# Reading the interface between a minibinder and a MerR-type protein

The starting design is a helical, 63-residue minibinder that lays two helices and the loop between them against its target, an HTH merR-type domain-containing protein from Bacillota. All structures and binding effects here come from computation, not experiment.

Target sequence: MNIKEVAKKYELSEATIRYYEKVGLIPPVHRNSVGYRDFTQEDENWINFSKCMRMSGMSVDSLAEYISLFGQGDSTVARRKEILEEQQALIKSKLDDMQNTYDRISMKIDTYDEHLAKFEKELENQKENV

Starting binder: QKYTKEEAIAILNQMSPEQLQQFERFQEIMKDDPDEGADEIEDLLAAFLDMLDMGFAPDELAQ

Binder residues Phe26, Met30, Met51, Phe56 and Leu61 gather around target Tyr19. In the binder's central loop, Asp33, Asp35 and Asp39 form salt bridges with target arginines. Substitutions are always in the binder, and each variant is built on the best design so far, called the reference.

## 1. Met51 and Leu61

Tyrosines replace Met51 and Leu61, which both rest against target Tyr19. Predicted binding is essentially unchanged, and the reference stays. In a shifted pose, Tyr51 touches target Tyr19 and Val23 while Tyr61 has no lasting partner, so gains and losses may cancel.

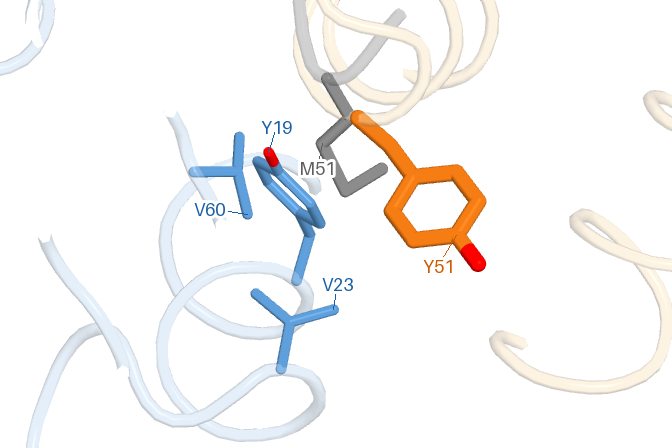
Tyrosine in place of Met51 near target Tyr19, Val23 and Val60, with the old side chain gray, the new one orange and target residues blue. These views use one predicted model apiece and draw its polar contacts as dashes; the text follows the consensus of the predictions, so the two can differ.

## 2. Leu44, Met54 and Ala57

This variant has isoleucine in place of Leu44, glutamine in place of Met54 and aspartate in place of Ala57. Leu44 grazes target Ala15, Met54 in helix 3 contacts target Arg54, and Ala57 has no steady partner.

It is a far better predicted binder and becomes the reference. The pose shifts, Gln54 hydrogen-bonds to the backbone of target Val60, and binder Asp33 gains a salt bridge to target Lys22. Glutamine's amide offers a bond that methionine cannot, a plausible contribution, though no substitution is tested alone.

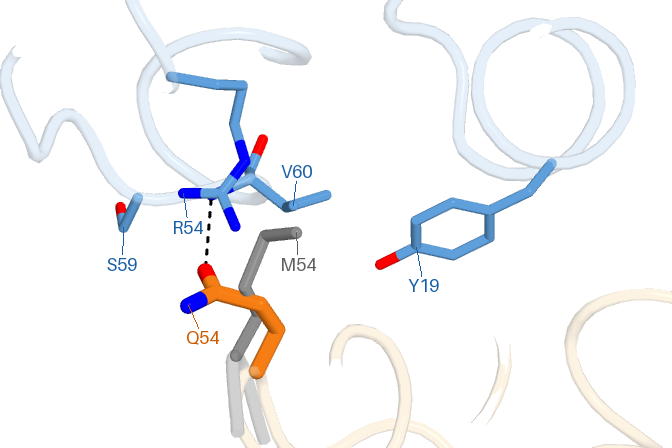
Glutamine in place of Met54, near target Arg54, Ser59 and Val60.

## 3. Ile29 and Asp35

Glutamate replaces Ile29, which leans on target Lys22, and glutamine replaces Asp35, which engages both backbone and side chain of target Arg37. Predicted binding is sharply reduced, with no reliable placement of the binder. Losing a nonpolar contact, a salt bridge or both could be responsible.

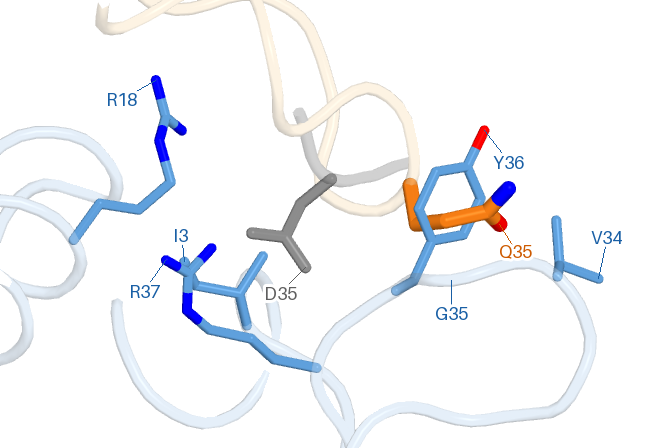
Glutamine in place of Asp35, overlaid on the reference pose near target Ile3, Tyr36 and Arg37.

## 4. Gln27

Aspartate takes the place of Gln27, a helix 2 residue with no persistent target contact. The substitution is predicted to destabilize the complex greatly. Asp27 also finds no partner, and small contact changes elsewhere do not explain the result. Aspartate's low helix propensity might matter.

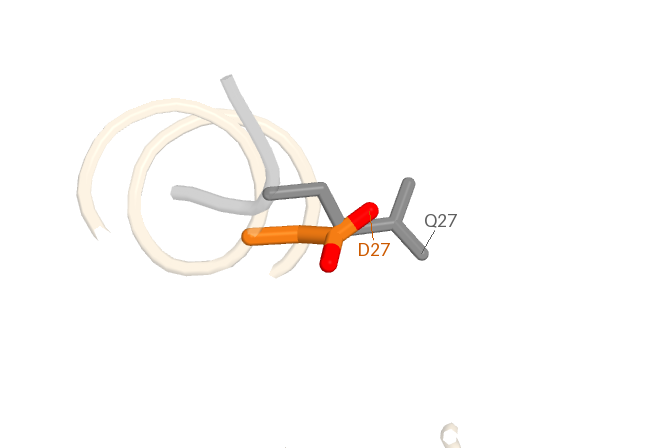
Aspartate in place of Gln27, with no target residue close enough to draw.

## 5. Gly37 and Phe56

Histidine replaces Gly37, which brushes target Glu14, and glutamine replaces Phe56, which lies against target Val60. The variant underperforms badly in silico, and its pose is uncertain. Histidine may strain the central loop, or glutamine may give up useful hydrophobic packing.

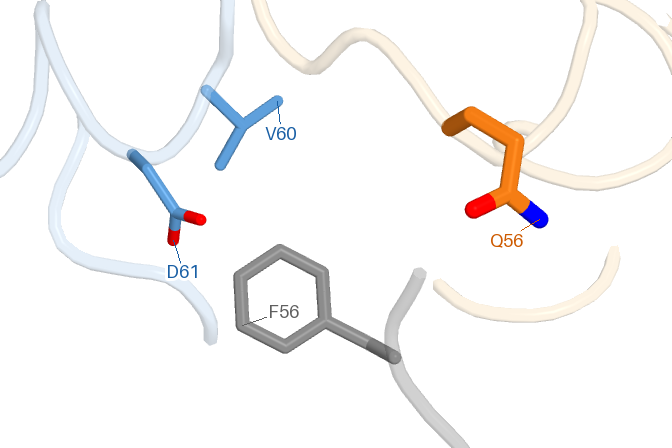
Glutamine in place of Phe56, overlaid on the reference pose near target Val60 and Asp61.

## 6. Glu36

Glycine stands in for Glu36, a loop residue resting on target Tyr36. Predicted binding is improved, and this becomes the reference. Gly36 only skims target Arg18, but binder Pro34 now meets target Gly35 and Tyr36, and binder Met30 regains target Tyr19. Glycine's backbone freedom may let the loop settle more closely.

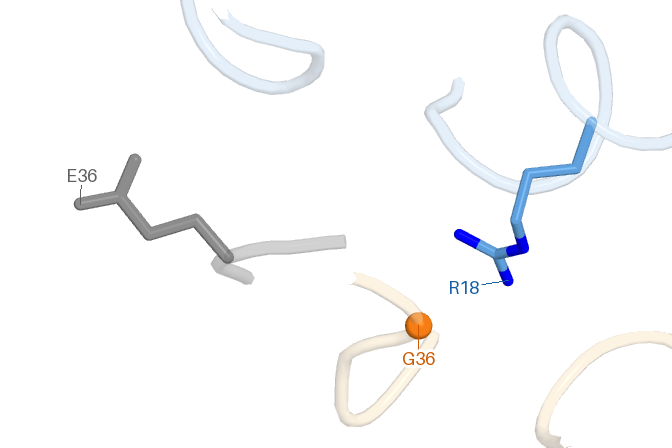
Glycine in place of Glu36, near target Arg18.

## 7. Asp39 and Asp50

Asparagine replaces Asp39, the salt-bridge partner of target Arg18. Tyrosine replaces Asp50 in helix 3, which hydrogen-bonds to target Tyr19 and pairs with target Arg54. Together they are expected to hurt severely, and no dependable pose emerges. Both remove a negative charge facing an arginine, a likely cost.

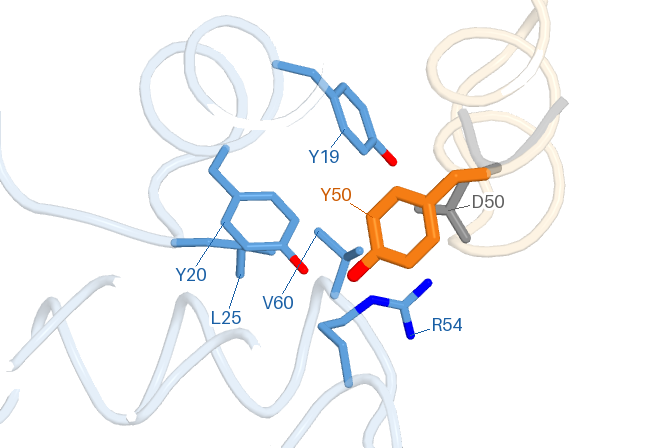
Tyrosine in place of Asp50, overlaid on the reference pose near target Tyr19, Tyr20 and Arg54.

## 8. Glu24, Asp39 and Ala47

Here glutamine replaces Glu24, asparagine Asp39 and leucine Ala47. Glu24 has no regular partner, Asp39 pairs with target Arg18, and Ala47 sits against target Tyr19. The result is a much poorer predicted binder that cannot be placed with confidence. The missing charge or crowding by leucine could explain it.

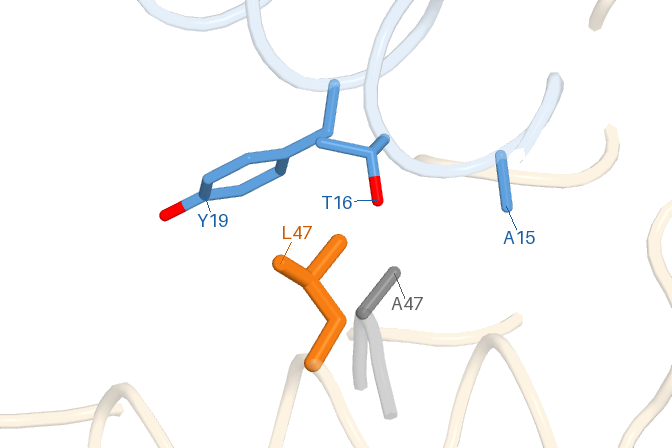
Leucine in place of Ala47, near target Ala15, Thr16 and Tyr19.

## 9. Asp35

Glutamate replaces Asp35, which touches target Ile3 and Tyr36 and bonds to target Arg37. Predicted binding is greatly reduced. Glu35 keeps all those interactions, so the contacts offer no explanation. Perhaps the extra methylene fits only with strain.

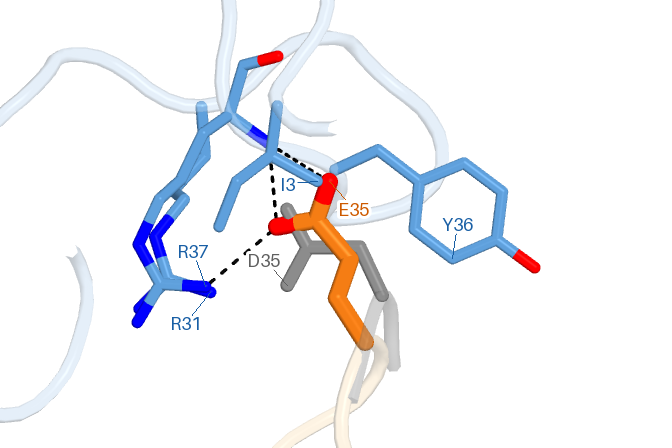
Glutamate in place of Asp35, among target Ile3, Arg31, Tyr36 and Arg37.

## 10. Asp33 and Asp50

Tryptophan replaces Asp33, which bridges target Arg31 and Arg37, and tyrosine replaces Asp50, the partner of target Tyr19 and Arg54. The pair is predicted to destabilize the complex severely, leaving its arrangement unresolved. Bulky, neutral rings probably substitute poorly for compact acids at one or both sites.

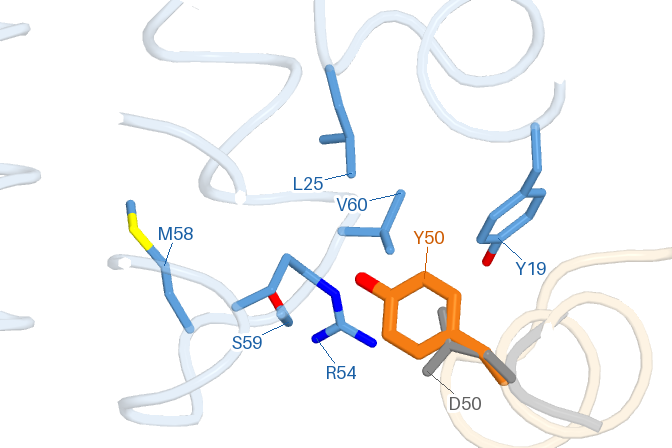
Tyrosine in place of Asp50, overlaid on the reference pose near target Tyr19, Arg54 and Val60.

## 11. Ile29 and Ile44

This variant carries asparagine in place of Ile29, which contacts target Lys22, and valine in place of Ile44, which grazes target Ala15. It underperforms by a wide margin in silico, with no trustworthy pose. Asparagine may suit lysine's hydrocarbon stem poorly, or valine may loosen the binder's own packing.

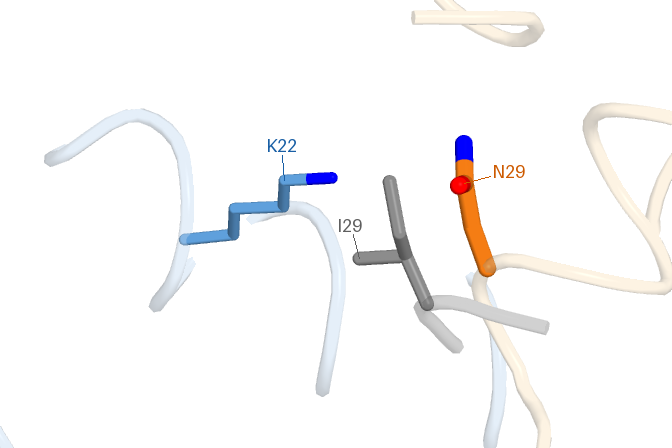
Asparagine in place of Ile29, beside target Lys22.

## 12. Met30, Asp39 and Asp43

Isoleucine replaces Met30, which spans target Arg18, Tyr19 and Lys22. Asparagine replaces Asp39 opposite target Arg18, and glutamate replaces Asp43 beside target Ser13. The combination is expected to hurt considerably. The binder shifts, Asn39 hardly reaches Arg18, and binder Asp50 loses its hydrogen bond to Tyr19. Ile30 still touches Tyr19, but any of the three substitutions could contribute.

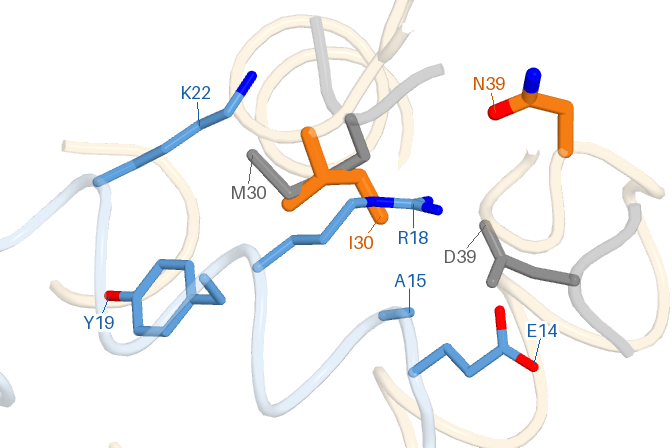
Isoleucine in place of Met30 and asparagine in place of Asp39, near target Ala15, Arg18 and Tyr19.

## 13. Asp39 and Gln54

Asparagine replaces Asp39, paired with target Arg18, and alanine replaces Gln54, bonded to the backbone of target Val60. This is a far poorer predicted binder. Asn39 bonds instead to the backbone of target Ala15, and Ala54 touches Val60 without a hydrogen bond. Binder Asp35 picks up Arg18, apparently without making up the losses.

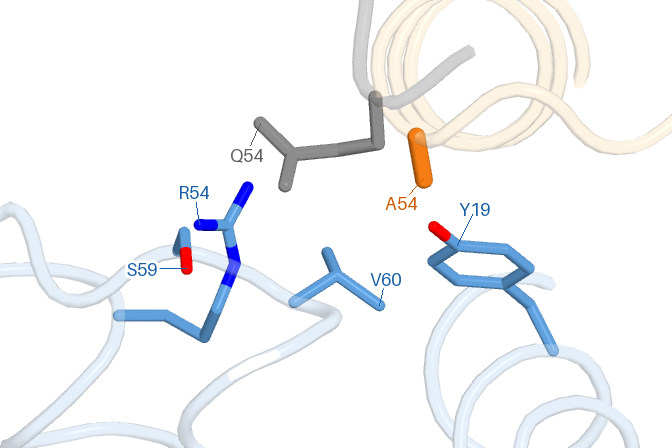
Alanine in place of Gln54, near target Arg54, Ser59 and Val60.

## 14. Asp39

The sole substitution is leucine in place of Asp39, the partner of target Arg18. Predicted binding is steeply reduced, and no convincing pose is found. This isolates position 39 and suggests that its charge matters, consistent with the asparagine variants.

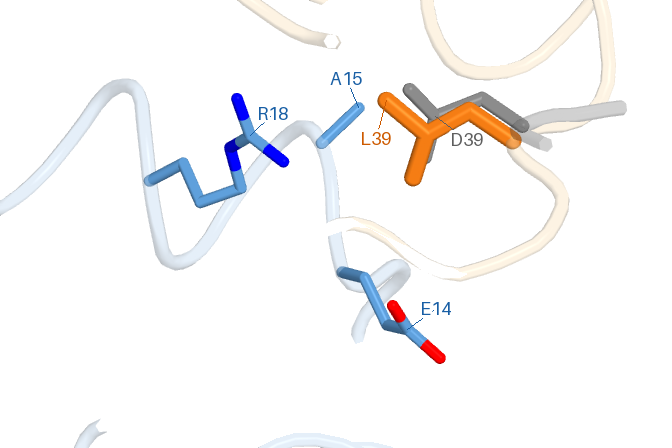
Leucine in place of Asp39, near target Glu14, Ala15 and Arg18.

## 15. Leu12 and Phe56

Isoleucine replaces Leu12, outside the interface in helix 1, and tryptophan replaces Phe56, a loop residue against target Val60. The variant outperforms the reference in silico and takes its place. Trp56 meets target Val23 and hydrogen-bonds to target Asp61. Its indole supplies both a nonpolar face and an NH donor, which may explain the gain, although an indirect effect of Ile12 remains possible.

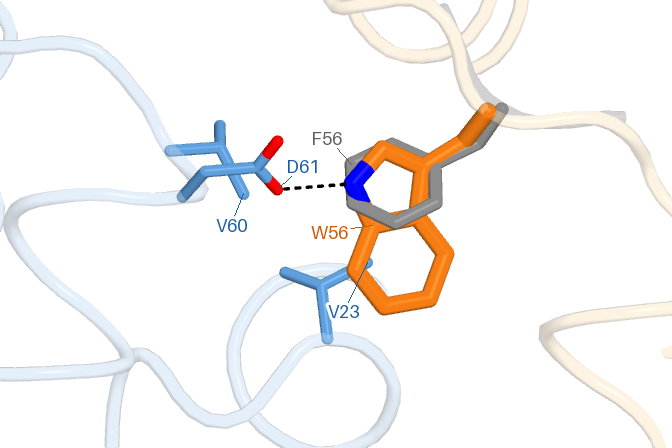
Tryptophan in place of Phe56, near target Val23, Val60 and Asp61.

## 16. Asp39, Asp43 and Asp50

Serine replaces Asp39, asparagine Asp43 and alanine Asp50. On the target, the first touches Arg18, the second Ser13, and the third Tyr19 and Arg54. The set is predicted to destabilize the complex markedly. The pose moves and none of the new residues holds a steady contact, plausibly because the salt bridges are gone.

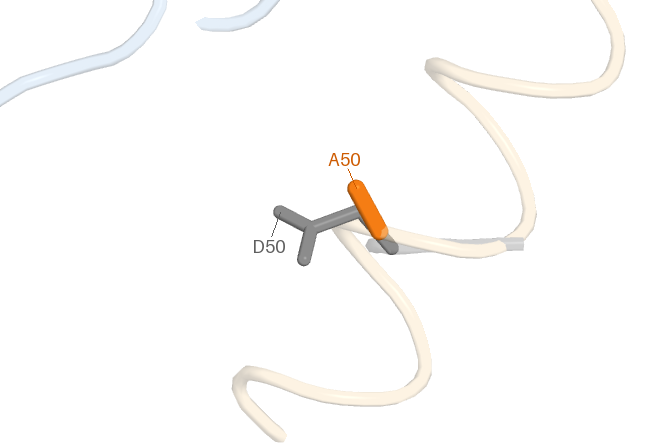
Alanine in place of Asp50, with no target residue near enough to show.

## What this target wants

The best predicted binder is variant 15, far ahead of the start in silico. It carries the substituted residues Ile12, Gly36, Ile44, Gln54, Trp56 and Asp57.

Final binder: QKYTKEEAIAIINQMSPEQLQQFERFQEIMKDDPDGGADEIEDILAAFLDMLDQGWDPDELAQ

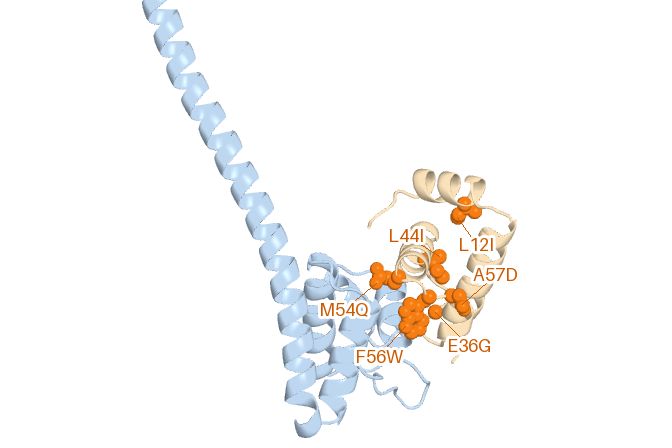
The final complex, with the target pale blue, the binder pale orange and side chains that differ from the start as orange spheres.

The predictions favor short acidic side chains facing the target's arginines: binder Asp39 at Arg18, Asp35 at Arg37, Asp33 at Arg31 and Arg37, and Asp50 at Arg54. Single substitutions support Asp35 and Asp39, while evidence for the others comes from combinations.

They also favor nonpolar packing by binder Met30, Ala47 and Met51 around target Tyr19, and by binder Ile29 along target Lys22. Glycine suits position 36 in the loop. At the edge of the interface, the favored design has hydrogen-bond donors, binder Gln54 and Trp56, directed at target Val60 and Asp61.

The predictions argue against neutralizing the salt-bridging aspartates, lengthening binder Asp35 even with its charge intact, or putting aspartate at binder position 27, although that site makes no steady contact with the target.